# Redesigning an antibody Fv against a Bacillus DUF3221 domain-containing protein

Target sequence: MKDSYNQNKTTAPFSKKGILLCKEETSLLLINNKTPLKSDDSLNTHLLIDKYKDDLIIIDLTKVDSKELSQGQTIEIWFDELQESFPPKATVEKYKIIMDKNK

Starting Fv, numbered sequentially along each chain: VH: EVKLLESGGGLVKPGGSLKLSCTASGITSEGPYSSWVRQIPEKRLEWVASIPLGENIPYPDSVAGRFTISRDNVRNILYLQMSSLRSEDTALYYCARAYSKLYWGQGTLVTVSS VL: DIVMTQAAFSNPVTLGTSASISCRSTKSLLSSNGSNLLYWYLQKPGQSPQLLIYQGSNRLSGVPNRFSSSGSGTDFTLRISRVEAEDVGVYYCAQKHNGRTTFGGGTKLEIK

Computed backbone of the complex, before any changes:
Amino acid sequence: MKDSYNQNKTTAPFSKKGILLCKEETSLLLINNKTPLKSDDSLNTHLLIDKYKDDLIIIDLTKVDSKELSQGQTIEIWFDELQESFPPKATVEKYKIIMDKNK
Amino acid sequence: EVKLLESGGGLVKPGGSLKLSCTASGITSEGPYSSWVRQIPEKRLEWVASIPLGENIPYPDSVAGRFTISRDNVRNILYLQMSSLRSEDTALYYCARAYSKLYWGQGTLVTVSS
Amino acid sequence: DIVMTQAAFSNPVTLGTSASISCRSTKSLLSSNGSNLLYWYLQKPGQSPQLLIYQGSNRLSGVPNRFSSSGSGTDFTLRISRVEAEDVGVYYCAQKHNGRTTFGGGTKLEIK
Repeated sequence: MKDSYNQNKTTAPFSKKGILLCKEETSLLLINNKTPLKSDDSLNTHLLIDKYKDDLIIIDLTKVDSKELSQGQTIEIWFDELQESFPPKATVEKYKIIMDKNK
Repeated sequence: EVKLLESGGGLVKPGGSLKLSCTASGITSEGPYSSWVRQIPEKRLEWVASIPLGENIPYPDSVAGRFTISRDNVRNILYLQMSSLRSEDTALYYCARAYSKLYWGQGTLVTVSS
Repeated sequence: DIVMTQAAFSNPVTLGTSASISCRSTKSLLSSNGSNLLYWYLQKPGQSPQLLIYQGSNRLSGVPNRFSSSGSGTDFTLRISRVEAEDVGVYYCAQKHNGRTTFGGGTKLEIK
């Protein structure tokens, strides 16, 4: 018997776009085209999860160089698996910062 | 409130086909994870199919090649297309969808019998 | 190919006392990020399953703190302190990895 996912673990076939919310010990991706309020900067992870419920993914940035990432950026992340936690969690294999051309 | 409702079960002969549906109300977002789980009454739960984000869809050997999970994101409906049905596929089929928590429907009964 | 093993019945318990339910897997459930990919479900009589514990020891919102899970790797225990009548049902452990789920056979909790 063969697990089809194991043969391509170095490939990151899934992606998601959202707005990065940086917190001390963890980061979140706000998805579903939601935009955070400035006042959300003061909310801790627990309060953000309570406020946004289904619109968050917890992201683990330990496999990437995250020094260019900052609060409020729109980014796309690539990952191998969405872990079934609440909110869901993804280990980021690769990311892209989406440039907002000024409007 | 999120509410899931399965439908499409019924009596079918071995070798036949059925398509199950799971509708969701009380939520407008796509949700990151959806699955079908089945249970013969008073027996263990068995995972049948999941749709993660993306195209690699795993199936257990017991249904691989016979069942296909799919999703209509516009209508927010999860499907399970079942073909080449066997008597051992007789079970209550639940849909489960992950949002802020894991939601389950009440199940739809599939009976495969001659 | 992971097998999750549970005893079919717990020892019957007196209301208000503690119960423990064991789960073993044939492979380690400890992921590379340090989380155990273990889940606990309760199926009350006549109801759909409900998730209690996710990824090792995390209680789902709304689950009372008298439910806890311990263990790592291959051996896990769900502990229910101060068992109540509403806790009756079948408890399933499961592992989830890469979109796949494997359930244990379930352990029925009985009240004396």

All structures and binding effects described here were predicted by computer, and none is an experimental finding.

## Light Tyr39→Lys

The first candidate put lysine in place of light Tyr39, which rested against target Glu84 and hydrogen-bonded to its backbone. Carrying this replacement, the binder was predicted to attach less firmly than the starting design, which remained the current lead.

No reliable binding arrangement emerged. A positive charge near a glutamate sounds attractive, but lysine probably could not reproduce the ring's packing and the hydroxyl's placement.

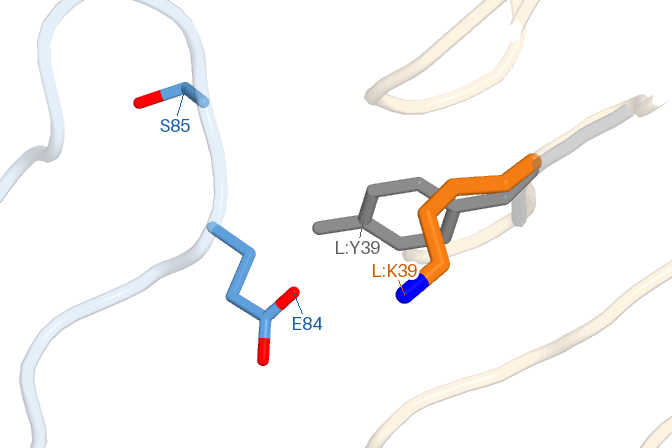
Light Tyr39→Lys overlaid on the earlier pose, with the old side chain gray, the new one orange, and target Glu84 and Ser85 blue. The close-ups each come from a single predicted structure, whose polar contacts are dashed; the discussion ignores those that don't recur across predictions.

## Light His97→Tyr

Light His97, in CDR-L3, only grazed target Glu81. The binder bearing tyrosine there was expected to stick about as well as the current lead, and the replacement was dropped.

Tyrosine settled against Glu81, while neighboring light Asn98 gained contacts with target Phe14, Glu81 and the Asp80 backbone. These additions brought no clear predicted benefit.

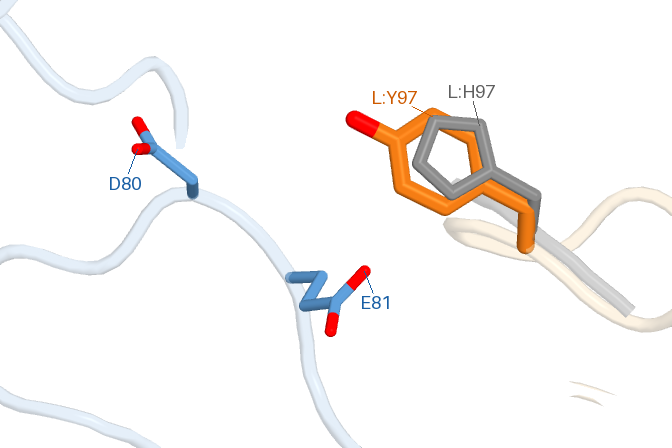
Light His97→Tyr beside target Asp80 and Glu81, with the old binder overlaid on the new pose.

## Heavy Asn56→Phe + heavy Lys101→Leu + light Tyr39→Arg + light His97→Tyr

Heavy Asn56 skimmed target Pro13 and Phe14, heavy Lys101 brushed target Phe86, and light His97 grazed target Glu81. Light Tyr39 held target Glu84. Checked in silico, replacing all four looked like a major downgrade.

The candidate could not be placed dependably on the target. Losing Tyr39 was a plausible cause, although the other replacements may have contributed.

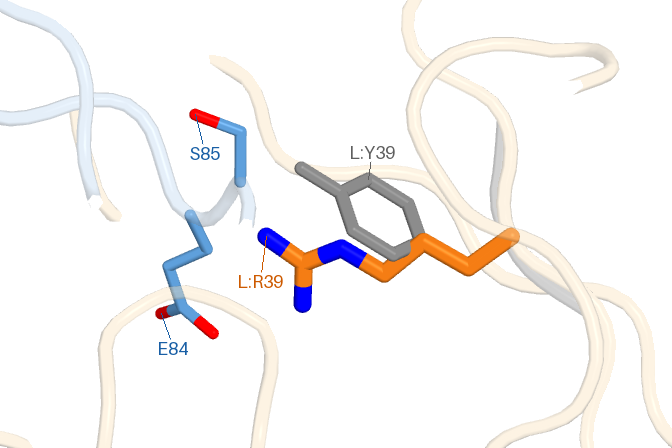
Light Tyr39→Arg overlaid on the earlier pose, near target Glu84 and Ser85.

## Heavy Ser100→His

Heavy Ser100, in CDR-H3, touched target Lys53 and hydrogen-bonded to target Asp54 through both backbone and side chain. Carrying histidine instead, the binder was predicted to attach with roughly equal firmness, so serine stayed.

Histidine lost the side-chain bond but kept the other contacts, and heavy Leu53 picked up target Phe14. The serine hydroxyl therefore seemed dispensable.

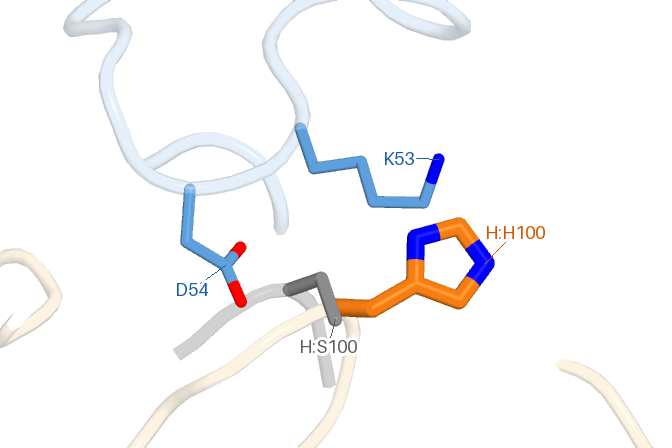
Heavy Ser100→His with target Lys53 and Asp54.

## Heavy Leu53→Ile

Heavy Leu53, in CDR-H2, lay against the hydrophobic target residues Phe79 and Leu82. The binder bearing isoleucine was modelled as sticking about as well as the current lead, which was retained.

Isoleucine made only glancing contact with those residues and with target Phe14 and Ser15. Snug packing here apparently mattered little.

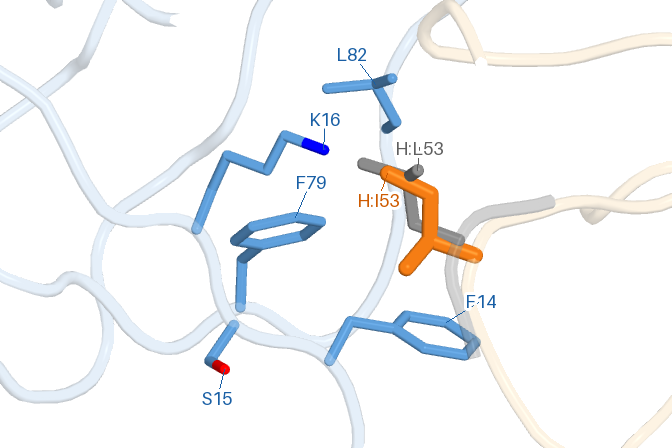
Heavy Leu53→Ile among target Phe14, Ser15, Lys16, Phe79 and Leu82.

## Heavy Leu53→Arg + heavy Tyr99→Ala + heavy Ser100→Arg + light Asn33→Tyr

This candidate changed heavy Leu53 at that hydrophobic patch, heavy Tyr99 and Ser100 beside target Asp54, and light Asn33, which just reached target Gln83 and Thr91. In silico, the combination looked like a downgrade.

It produced no convincing complex. Putting charge against a greasy surface or removing Tyr99's bulk could have hurt, but neither was tested alone.

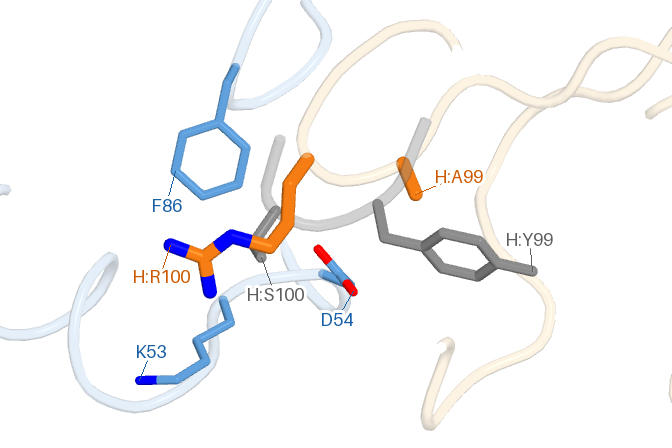
Heavy Ser100→Arg + heavy Tyr99→Ala near target Lys53, Asp54 and Phe86.

## Light Gly99→Ser

Light Gly99, in CDR-L3, had no consistent contact with the target. Carrying serine there, the binder was predicted to attach more firmly, and it became the current lead.

Serine lightly touched target Phe14, Asp80, Glu81 and Leu82. Elsewhere, heavy Asn56 met target Pro13 and light Leu37 met target Gln83, while heavy Leu102 eased away from target Phe86. Serine allows fewer backbone shapes than glycine, so it may have steadied the loop.

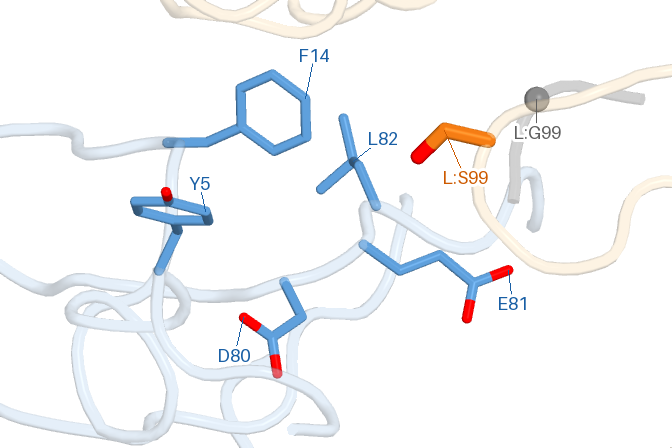
Light Gly99→Ser with target Tyr5, Phe14, Asp80, Glu81 and Leu82.

## Heavy Thr28→Ile + heavy Gly54→Ser + heavy Leu102→Val + light Tyr39→Trp

Heavy Thr28, Gly54 and Leu102 made faint contact with target Lys34, Phe14 and Phe86, respectively, and light Tyr39 still held target Glu84. The binder bearing all four replacements was expected to stick worse than the current lead.

Tryptophan stayed against Glu84 but lost the hydrogen bond to its backbone, and the binder shifted. Valine pressed against Phe86 and heavy Tyr33 bonded to the target Leu82 backbone, but heavy-chain contacts with target Asp55, Lys16 and Pro13 disappeared. The bulkier ring may have driven the shift, though its effect was not isolated.

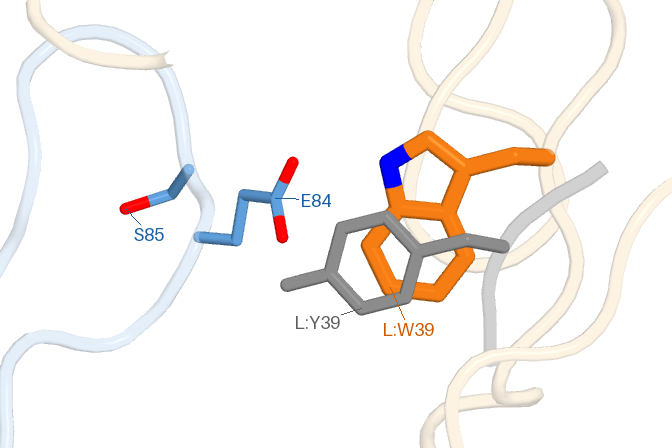
Light Tyr39→Trp beside target Glu84 and Ser85.

## Heavy Ser34→Met + heavy Asn56→Arg + light Leu37→Met + light Leu60→Phe

Heavy Ser34 had no regular target partner, while heavy Asn56 touched target Pro13. Light Leu37 and Leu60 leaned on target Gln83 and Phe86, respectively. Checked in silico, this set looked like an upgrade, and all four replacements were carried forward.

Light Met37 and Phe60 kept the same partners, and neither new heavy residue consistently reached the target. Heavy Glu55, Ser100 and Leu102 gained packing against target Phe14, Lys53 and Phe86, in that order. Aromatic contact between light Phe60 and target Phe86 may have helped, but the gain belonged to the set.

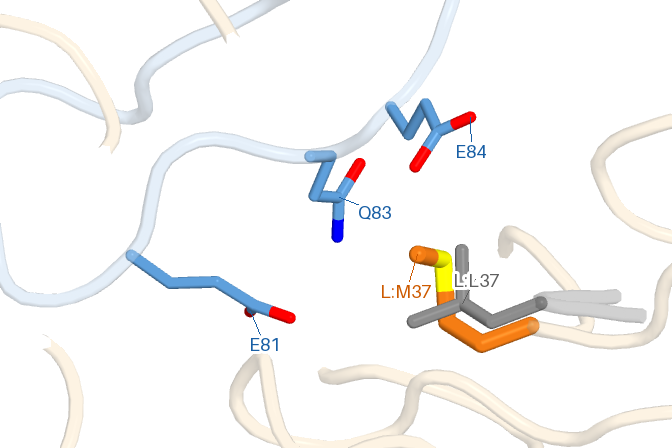
Light Leu37→Met near target Glu81, Gln83 and Glu84.

## Heavy Tyr99→Leu

Heavy Tyr99, in CDR-H3, sat against target Asp54. With leucine in its place, the binder was predicted to attach about equally firmly, and tyrosine stayed.

Leucine preserved the contact, suggesting that it did not require an aromatic ring or a hydroxyl.

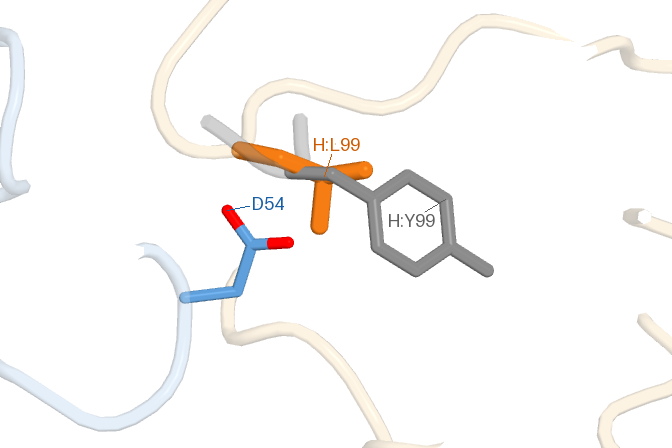
Heavy Tyr99→Leu beside target Asp54.

## Heavy Tyr99→Met + light Ser31→Gly + light Tyr54→Val + light His97→Tyr

Alongside heavy Tyr99 at target Asp54 and light His97 near target Glu81, this candidate replaced light Ser31, which hydrogen-bonded to target Gln83, and light Tyr54, a framework residue covering target Ser85 and Phe86. The resulting binder was computed to stick worse than the current lead.

Methionine kept the Asp54 contact and the new tyrosine merely brushed Glu81. Glycine lost the Gln83 bond, and valine reached Phe86 but not Ser85. Those losses probably outweighed new contacts from heavy Ala98 to Phe86 and from light Ser99 to Glu81.

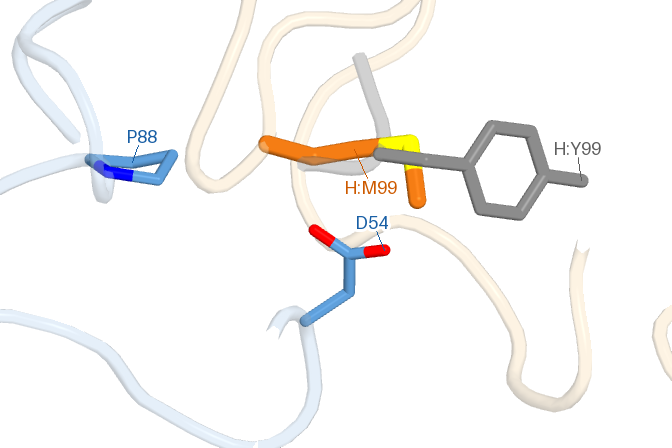
Heavy Tyr99→Met with target Asp54 and Pro88.

## Heavy Glu30→Gly + heavy Tyr99→Phe + light Tyr54→Met + light Asn98→Ser

Heavy Glu30 skirted target Asn32 and Asp54, and heavy Tyr99 rested on the latter. Light Tyr54 covered target Ser85 and Phe86, while the backbone of light Asn98 bonded to target Glu81. In silico, replacing them together looked like a steep downgrade.

There was no trustworthy arrangement to explain why. Removal of the light Tyr54 ring, shared with the previous candidate, was one suspect.

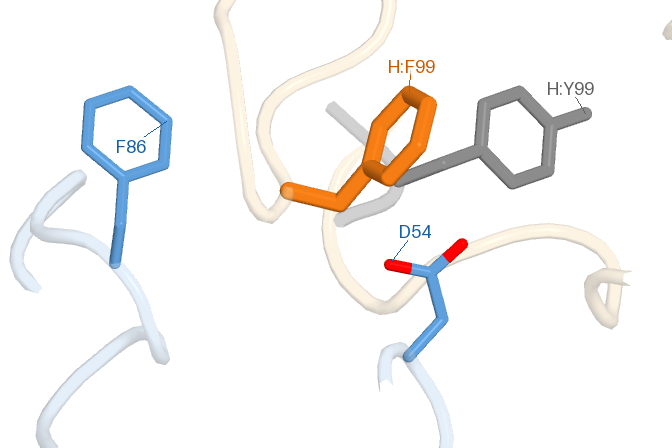
Heavy Tyr99→Phe near target Asp54 and Phe86.

## Heavy Tyr33→Ile + light His97→Thr

Heavy Tyr33, in CDR-H1, lay against target Leu82, and light His97 remained at the fringe of target Glu81. Carrying both replacements, the binder was predicted to attach more firmly and took over as the current lead.

Isoleucine contacted target Leu82, Glu84 and Pro88, and light Gln55 gained packing against target Ser85. Threonine still only grazed Glu81. A compact, branched side chain plausibly suited the nonpolar surfaces of Leu82 and Pro88, although either replacement could have contributed.

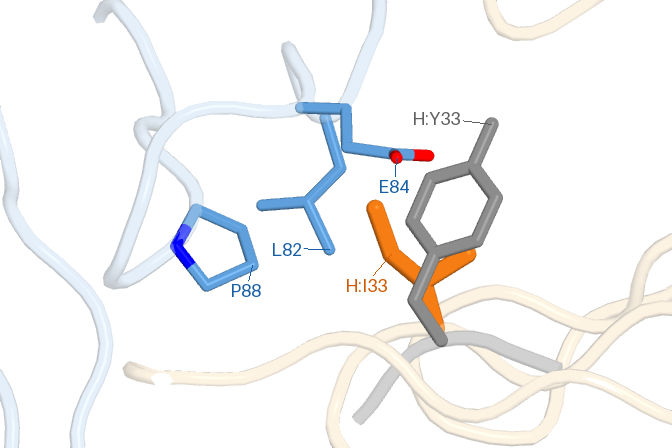
Heavy Tyr33→Ile among target Leu82, Glu84 and Pro88.

## Heavy Ala98→Thr + light Thr97→His

Heavy Ala98, touching target Glu84, became threonine, while light Thr97, near target Glu81, reverted to histidine. The binder bearing this pair was expected to stick worse than the current lead.

Heavy Thr98 added a hydrogen bond to Glu84 and contact with target Phe86, and histidine stayed marginal. The contacts did not explain the decline.

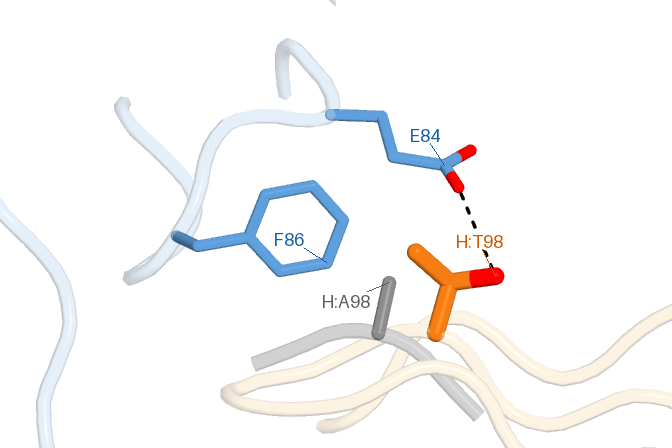
Heavy Ala98→Thr beside target Glu84 and Phe86.

## Heavy Pro52→Ile + heavy Ala98→Thr

The same threonine replacement beside target Glu84 was paired with isoleucine at heavy Pro52, which touched target Phe14 and Leu82. Checked in silico, this looked like a wash, and the current lead stood.

Isoleucine kept proline's partners. Threonine again bonded to Glu84 and reached target Phe86 and Pro88, but light Gln55 lost its packing on target Ser85, and light Ser99 its bond to target Glu81. The comparison hinted that restoring light His97 had hurt the previous candidate, unless isoleucine was offsetting a cost of heavy Thr98.

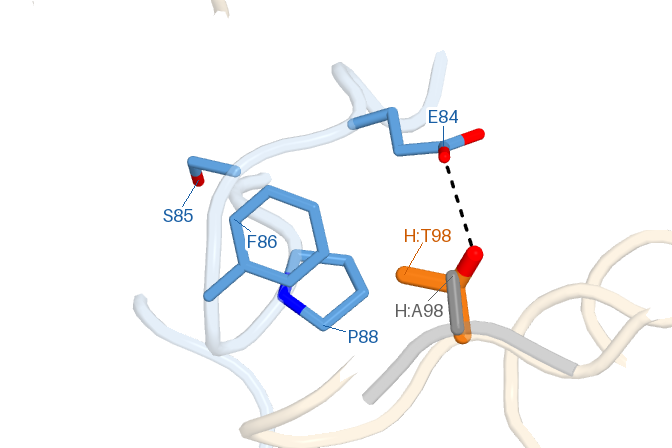
Heavy Ala98→Thr with target Glu84, Ser85, Phe86 and Pro88.

## The final design and what the target favored

The best design came from the heavy Tyr33→Ile + light His97→Thr candidate. It also carried light Gly99→Ser and the set heavy Ser34→Met + heavy Asn56→Arg + light Leu37→Met + light Leu60→Phe. It was predicted to bind far better than the starting Fv, with a confidently modelled interface.

Final sequence: VH: EVKLLESGGGLVKPGGSLKLSCTASGITSEGPIMSWVRQIPEKRLEWVASIPLGERIPYPDSVAGRFTISRDNVRNILYLQMSSLRSEDTALYYCARAYSKLYWGQGTLVTVSS VL: DIVMTQAAFSNPVTLGTSASISCRSTKSLLSSNGSNMLYWYLQKPGQSPQLLIYQGSNRFSGVPNRFSSSGSGTDFTLRISRVEAEDVGVYYCAQKTNSRTTFGGGTKLEIK

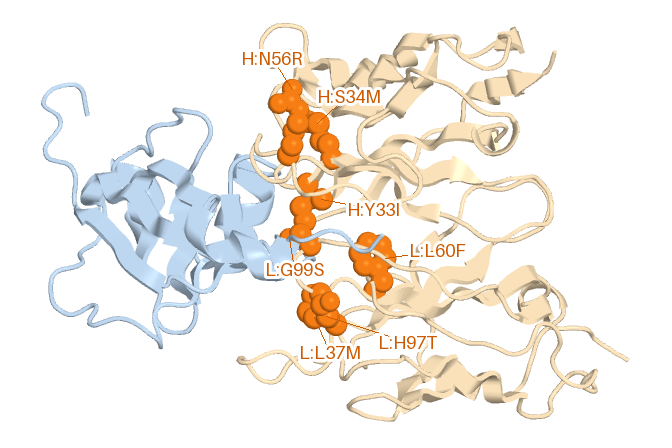
The final complex, with the target pale blue, the binder pale orange and side chains that differ from the start as orange spheres.

The modelled interface centered on the target stretch from Glu81 to Pro88. At target Glu84, the predictions favored keeping light Tyr39 for packing and a backbone hydrogen bond, alongside a salt bridge from light Lys96. Target Phe86 was surrounded by aromatic and aliphatic side chains: light Leu51, Tyr54 and Phe60, plus heavy Leu102. Nonpolar heavy Ile33, Pro52 and Leu53 covered target Leu82.

In CDR-L3, the predictions favored small polar residues, namely light Ser99 and, less certainly, light Thr97. Target Asp54 took a salt bridge from heavy Arg97 and accepted either tyrosine or leucine at heavy position 99.

Every candidate that replaced light Tyr39 or Tyr54 had weaker predicted binding, although only Tyr39 was tested alone. The predictions thus favored leaving both tyrosines intact and avoiding reliance on extra contacts, which repeatedly appeared without any computed gain.